Engineer: The target is a DUF3846 domain-containing protein from Roseburia: MKIIKVSTDLKIEECDFLKMNYQEQLKIVNNLIGNGCSSYEIVYPVRLYTELGMSNNPDIEPNKSVCMLVDEEGLSKGIDINIVGSYLYRTDLHGNPIAGNVVFAGLTRRDGVLQISALQDDIEKELMLKLTYLIISFNWLLNP

The starting nanobody is: EVQLVESGGGLVQAGGSLRLSCVASGIVDDLFEMAWYRQPPGNERDWVATIYGPFTYYADSVKGRFTVSRDNAKNTLYLQMNSLEPEDTATYYCWDVERRIWGQGTLVTVSS

Backbone model:
Amino acid sequence: MKIIKVSTDLKIEECDFLKMNYQEQLKIVNNLIGNGCSSYEIVYPVRLYTELGMSNNPDIEPNKSVCMLVDEEGLSKGIDINIVGSYLYRTDLHGNPIAGNVVFAGLTRRDGVLQISALQDDIEKELMLKLTYLIISFNWLLNP
Amino acid sequence: EVQLVESGGGLVQAGGSLRLSCVASGIVDDLFEMAWYRQPPGNERDWVATIYGPFTYYADSVKGRFTVSRDNAKNTLYLQMNSLEPEDTATYYCWDVERRIWGQGTLVTVSS
């Protein structure tokens, strides 16, 4: 049962994710994000939905769900932009860029409450391939 | 030691334009990731714009009005501010993200 971290310096890391209560989830995710993260927020990687058929709706497509977990205060802290997260979020259409490390997780709903989960195995595998491609592409663009 | 010095602030009428400069002094290899922040009077510092290699990012409140750019030959970061509004009144700071260095700021006052 896995989640995926992409750092601002374009490294990918698979992380084990155990089912846990909200307080434990907050601590583990904040530690993965790092940089003094005290609170994360859920943001939606729109390009994964439109390009790979993944979902932000665990009520309809729970086996395809994916989100990004980011430092709620990353921009105000002056932390590096995450170009992979910002690209997947579509900051060209809306919102601020993503700053800091990004954690990709699944979504579930329990008693009307949206919660994070591990990625489904097939989604994790497909996401790893996409993220690897993006990292190679961005490294090429940054170092022509 | 690297220092950042902002300039170009001043008093301007609403609808006017200003260009801010941020000159990096000292031994500087590259201004690869740089940002502009602003602090309105009595408020916290807010993110305005970032340049990251060839990419630029803007806060929604300034999109279409502000343009960040860089001249590596002069080790200078620019912020072109057009269609200024009274809400743009702030002290503007440049931020070197990699080196974690703030400039001392330049005051912009937009009168109605």

Analyst: Every structure and outcome here is a computed prediction, not a laboratory measurement.

Engineer: Numbering each chain sequentially, take the binder's Pro54 to Tyr. Does predicted binding drop?

Analyst: Yes, sharply. Pro54, in CDR2, only grazes the target's Leu142, and the mutant has no reliable pose. Losing proline's rigidity may unsettle the loop. The starting design stays the reference.

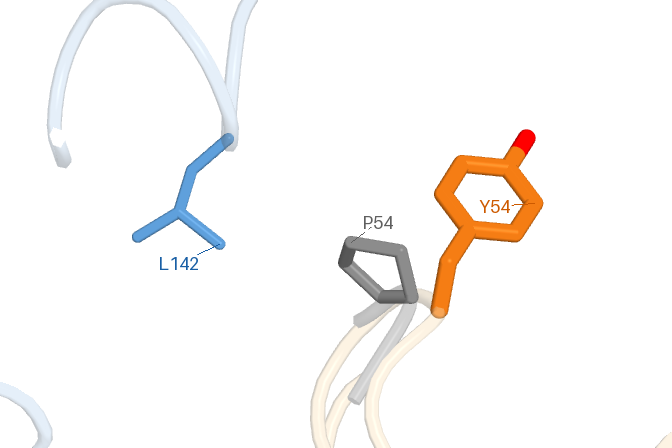
Pro54 to Tyr overlaid on the reference pose near target Leu142, with the old side chain gray, the new orange and the target blue. These views use one predicted model apiece and draw its polar contacts as dashes; the text goes by what most predictions agree on, which may be fewer bonds.

Engineer: With Thr50 to Pro, Pro54 to Leu and Tyr57 to Asp, is binding predicted to tighten?

Analyst: No, it is far weaker. Among these CDR2 residues, Tyr57 rests against the target's Ile81 and Pro97, while Thr50 just brushes Ile81. Aspartate probably suits that nonpolar surface poorly, but without a dependable pose no edit can be singled out.

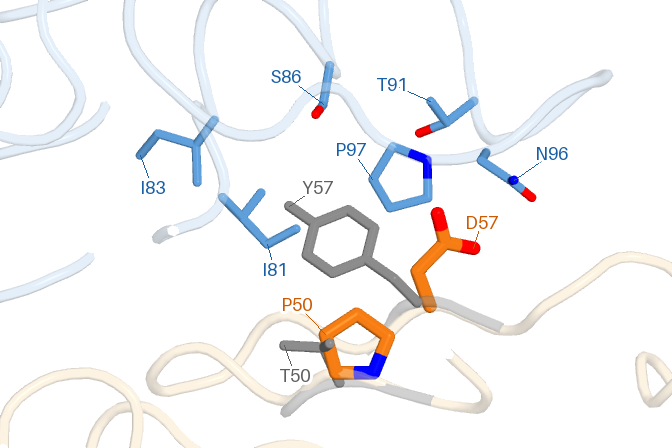
Tyr57 to Asp and Thr50 to Pro, overlaid near target Ile81 and Pro97.

Engineer: Do Phe32 to His, Phe55 to Asp and Val97 to Leu make a weaker predicted binder?

Analyst: Yes, much weaker, and its placement is uncertain. In the reference, CDR1's Phe32 skims target Leu142, CDR3's Val97 lies against target Asp80, and CDR2's Phe55 nestles against the target's helical Phe138, Leu141 and Leu142. Burying a charge in that greasy patch would plausibly be costly.

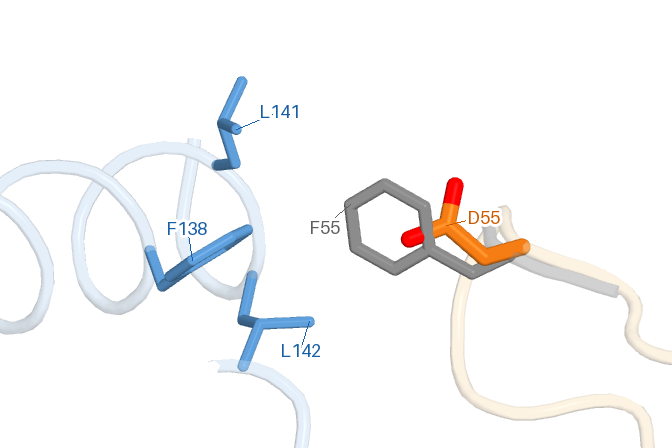
Phe55 to Asp, overlaid near target Phe138, Leu141 and Leu142.

Engineer: Judge Thr50 to Ile, Phe55 to Tyr and Tyr57 to Ser. Does modelled binding fall?

Analyst: Yes, steeply, with no trustworthy pose. Position 55 stays aromatic, but serine cannot cover the target's Ile81 and Pro97 as tyrosine does. That is one possible cause.

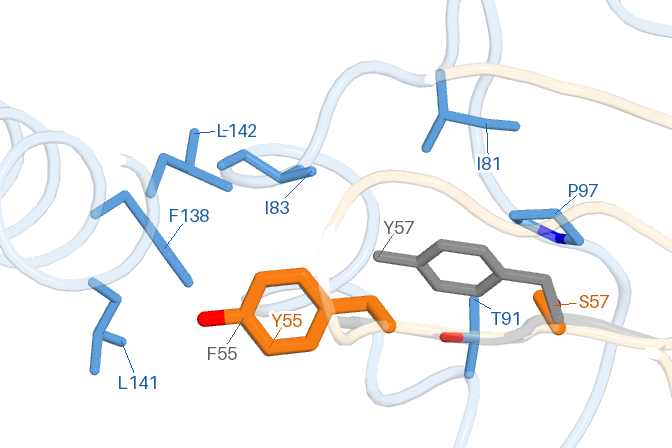
Phe55 to Tyr and Tyr57 to Ser, overlaid near target Ile81, Pro97 and Phe138.

Engineer: Should Phe32 to Arg, Tyr52 to Glu and Tyr57 to Met bind more tightly than the reference?

Analyst: No, predicted binding is far weaker. CDR2's Tyr52 lies across the target's Ile81, Ile83 and Leu142. The mutant cannot be placed reliably, perhaps because it gives up aromatic rings and brings charges to a hydrophobic face.

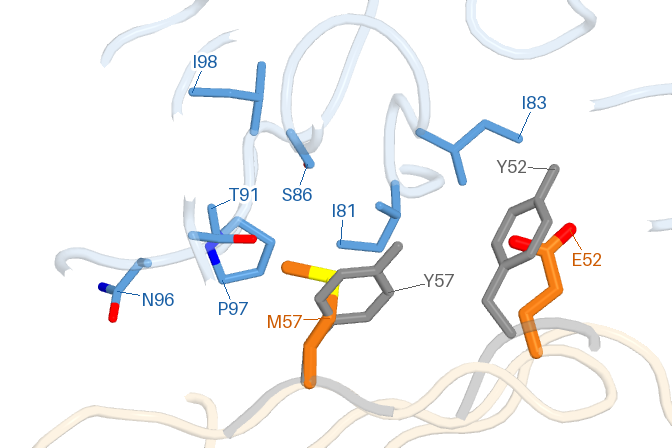
Tyr57 to Met and Tyr52 to Glu, overlaid near target Ile81, Ile83 and Pro97.

Engineer: Would Thr50 to Asp, Phe55 to Met and Ala59 to Thr weaken the modelled binder?

Analyst: Yes, greatly, leaving no credible pose. Ala59, in CDR2, hardly reaches target Asn96. Likelier suspects are the charge beside target Ile81 and the flexible chain replacing Phe55's flat ring.

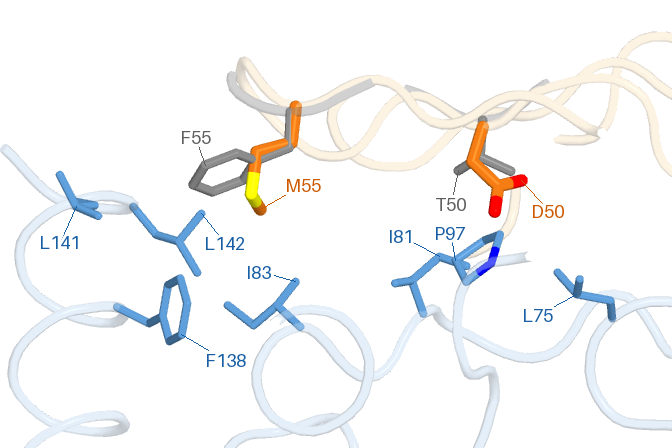
Phe55 to Met and Thr50 to Asp, overlaid near target Ile81, Phe138 and Leu142.

Engineer: Consider Phe55 to Trp, Tyr57 to Val and Trp95 to His. Does predicted binding decline?

Analyst: Yes, heavily. CDR3's Trp95 presses on the target's Gly78 and hydrogen-bonds to its backbone, a reach the smaller histidine may lack. But all three edits alter close contacts, and the new pose is too uncertain to separate them.

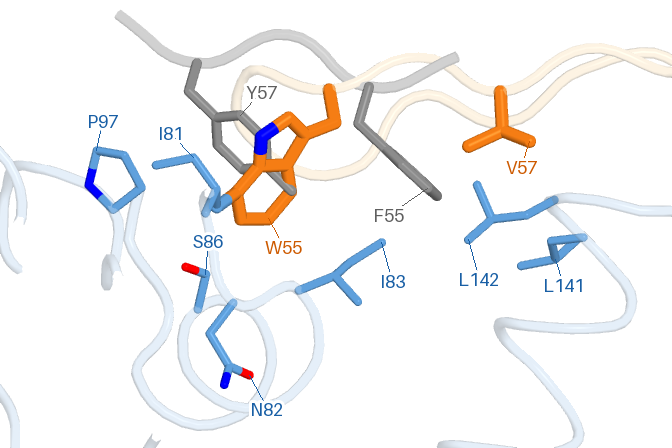
Phe55 to Trp and Tyr57 to Val near target Ile81, Pro97 and Leu142.

Engineer: Is Val97 to Ile alone expected to bind more tightly?

Analyst: No, far more weakly. Binder Val97 sits against target Asp80, and one added carbon leaves no convincing pose. Extra nonpolar bulk may be unwelcome beside that acid, though the contacts do not explain so large a loss.

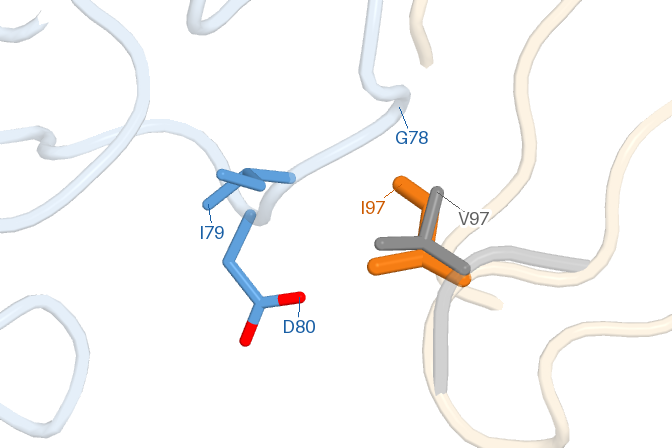
Val97 to Ile, overlaid near target Gly78, Ile79 and Asp80.

Engineer: Do Pro54 to Leu, Phe55 to Glu and Tyr57 to Gln give a weaker predicted binder?

Analyst: Yes, far weaker, again without a reliable pose. Polar chains replace the rings covering the target's Leu141, Leu142, Ile81 and Pro97, which presumably sacrifices hydrophobic packing.

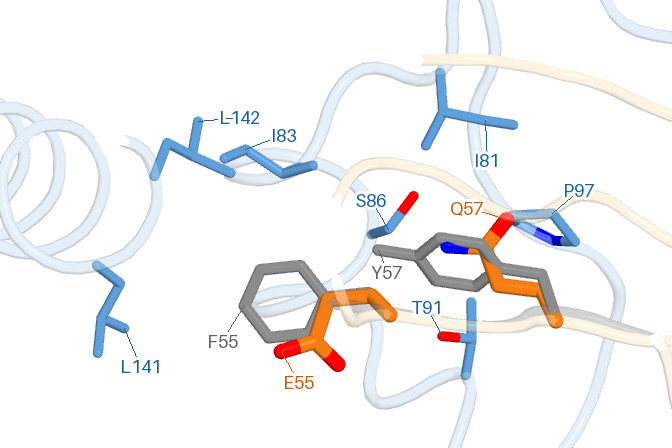
Tyr57 to Gln and Phe55 to Glu, overlaid near target Ile81, Pro97 and Leu142.

Engineer: Judge Glu33 to Gln. Does computed binding drop?

Analyst: No, it climbs. CDR1's Glu33 hydrogen-bonds to the backbone of target Ile81 but holds a negative charge against target Asp80. Glutamine keeps the bond and the Asp80 contact, and also packs against Ile81, although binder Tyr52 loses target Ile83. Relief of charge repulsion is the likely reason. This mutant becomes the reference.

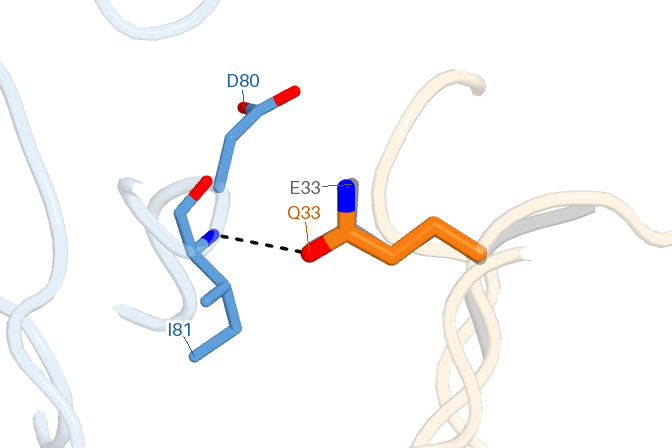
Glu33 to Gln beside target Asp80 and Ile81.

Engineer: With Asp30 to Met, Leu31 to Lys and Val97 to Asn, is predicted binding tighter?

Analyst: Yes, much tighter. Where valine only leans on target Asp80, Asn97 hydrogen-bonds to it and to the backbone of target Gly78. Binder Tyr52 trades target Ile81 for Ile83, Tyr57 gains target Ile83 and Thr91, and Phe32 loses its packing against Leu142.

Asparagine's amide looks well matched to this polar loop. CDR1 positions 30 and 31 make no lasting contact before or after, but could act indirectly, so the credit is unassigned. All three edits join Gln33 in the new reference.

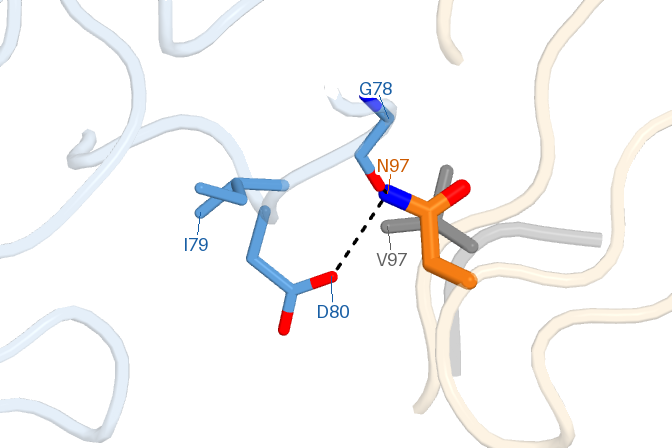
Val97 to Asn beside target Gly78, Ile79 and Asp80.

Engineer: Would Tyr52 to Arg, Tyr57 to Asp and Arg100 to Lys weaken the modelled binder?

Analyst: Yes, drastically, and the pose becomes unreliable. Charges replace tyrosines that cover the target's Ile81, Ile83, Thr91, Pro97 and Leu142. CDR3's Arg100 also hydrogen-bonds to the backbone of target Lys77, which lysine may not reproduce.

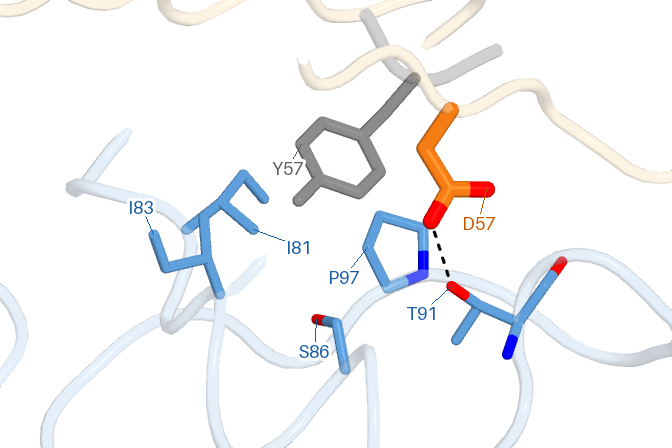
Tyr57 to Asp near target Ile81, Ile83, Thr91 and Pro97.

Engineer: Take Gln33 to Glu, Tyr52 to Lys and Asn97 to Val. Does predicted binding fall?

Analyst: Yes, a long way. Glu33 again puts like charge by target Asp80, and Val97 forfeits asparagine's hydrogen bonds. Lys52 keeps target Ile83 and bonds to the backbones of Thr8 and Ile81, but loses Leu142, while binder Tyr57 loses target Thr91. The new bonds apparently cannot compensate.

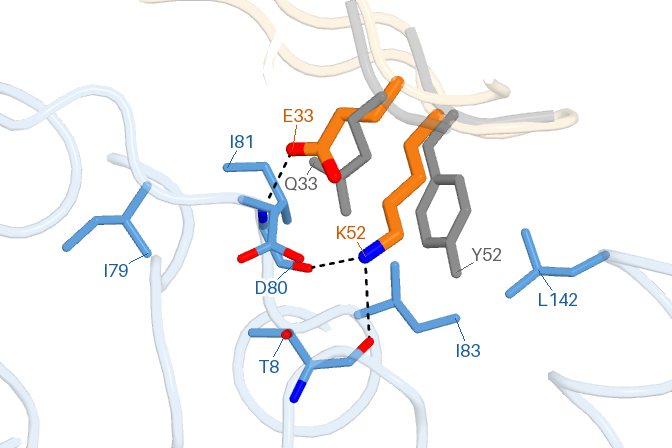
Tyr52 to Lys and Gln33 to Glu near target Thr8, Asp80, Ile81 and Ile83.

Engineer: Is Pro54 to Leu by itself expected to tighten binding?

Analyst: No, binding is predicted to be weaker. Proline lightly touches the target's Leu141 and Leu142, whereas leucine makes no stable contact. Together with the earlier tyrosine result, this suggests that proline mainly shapes the loop carrying Phe55.

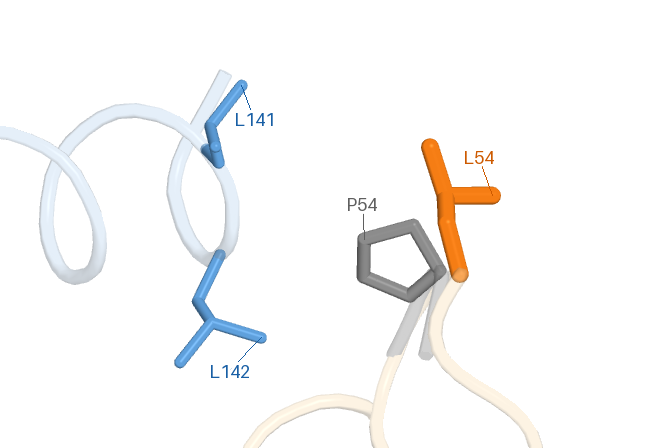
Pro54 to Leu near target Leu141 and Leu142.

Engineer: Does Val28 to Leu make a weaker predicted binder?

Analyst: Not weaker, just about equivalent. Neither side chain at this CDR1 position holds a contact with the target, which probably explains the tolerance. The reference keeps valine.

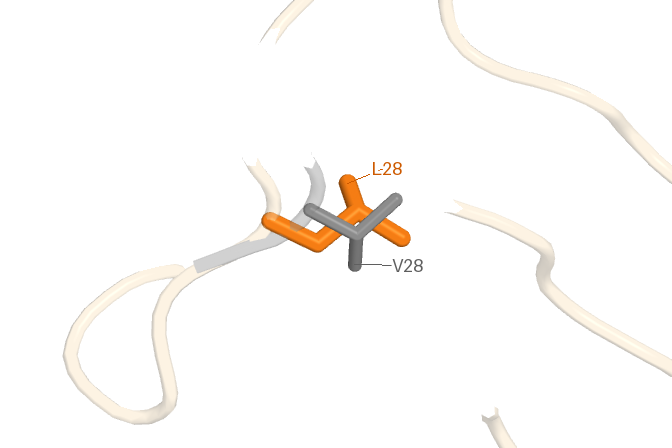
Val28 to Leu, with no target residue near enough to draw.

Engineer: Judge Ala59 to Gly, Asn97 to Asp and Arg100 to Ala. Does modelled binding drop?

Analyst: Yes, sharply. Position 59 still just brushes target Asn96. Asp97 packs against target Ile79 and Asp80 and bonds to Asp80's backbone, but loses the Gly78 bond and sets acid against acid. Ala100 gives up the bond to target Lys77. Either of those last two edits could be responsible.

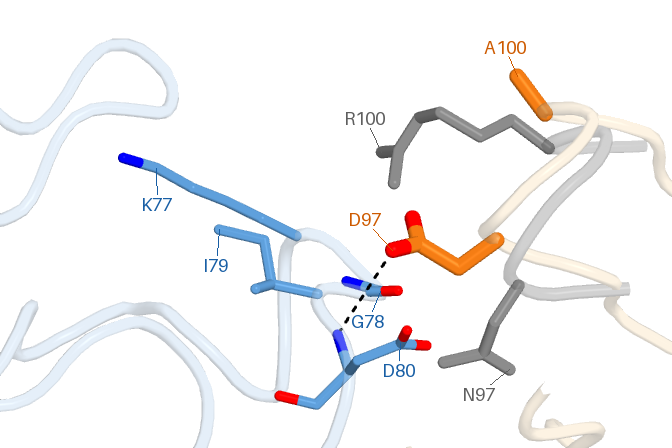
Asn97 to Asp and Arg100 to Ala near target Lys77, Gly78, Ile79 and Asp80.

Engineer: Which design is best overall?

Analyst: The reference carrying Asp30 to Met, Leu31 to Lys, Glu33 to Gln and Val97 to Asn. It has a confidently modelled interface and is predicted to bind far better than the start.

Its sequence is: EVQLVESGGGLVQAGGSLRLSCVASGIVDMKFQMAWYRQPPGNERDWVATIYGPFTYYADSVKGRFTVSRDNAKNTLYLQMNSLEPEDTATYYCWDNERRIWGQGTLVTVSS

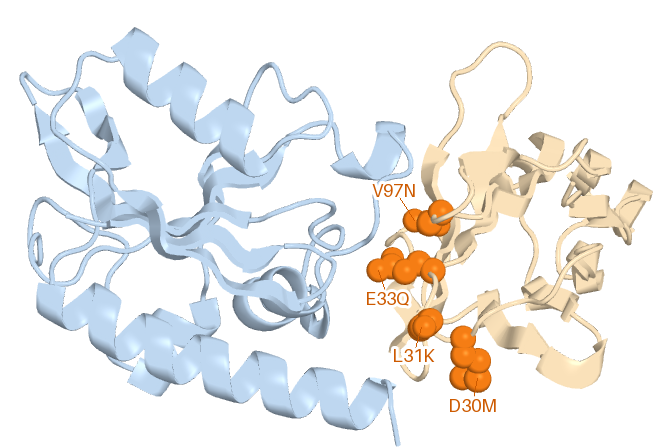
The final complex, target pale blue and binder pale orange, with side chains that differ from the start as orange spheres.

Engineer: What does this target want from a binder?

Analyst: The predictions favor neutral hydrogen-bonding side chains around the target's Asp80, namely Gln33 and Asn97. Binder Tyr37, Trp95 and Arg100 bond to the backbone of the target's Leu75, Gly78 and Lys77, respectively.

Elsewhere they favor aromatic cover: Phe55 over the target's Ile83, Phe138, Leu141 and Leu142, Tyr52 and Tyr57 around target Ile83, and framework Trp47 over target Leu75, Asn96 and Pro97. Support for the individual rings is indirect, since they change only in combinations and Tyr37 and Trp47 are never edited.

The predictions also favor keeping Pro54 and avoiding acids at binder positions 33 and 97, larger hydrophobic side chains at 97, and charged or small replacements for the CDR2 aromatics.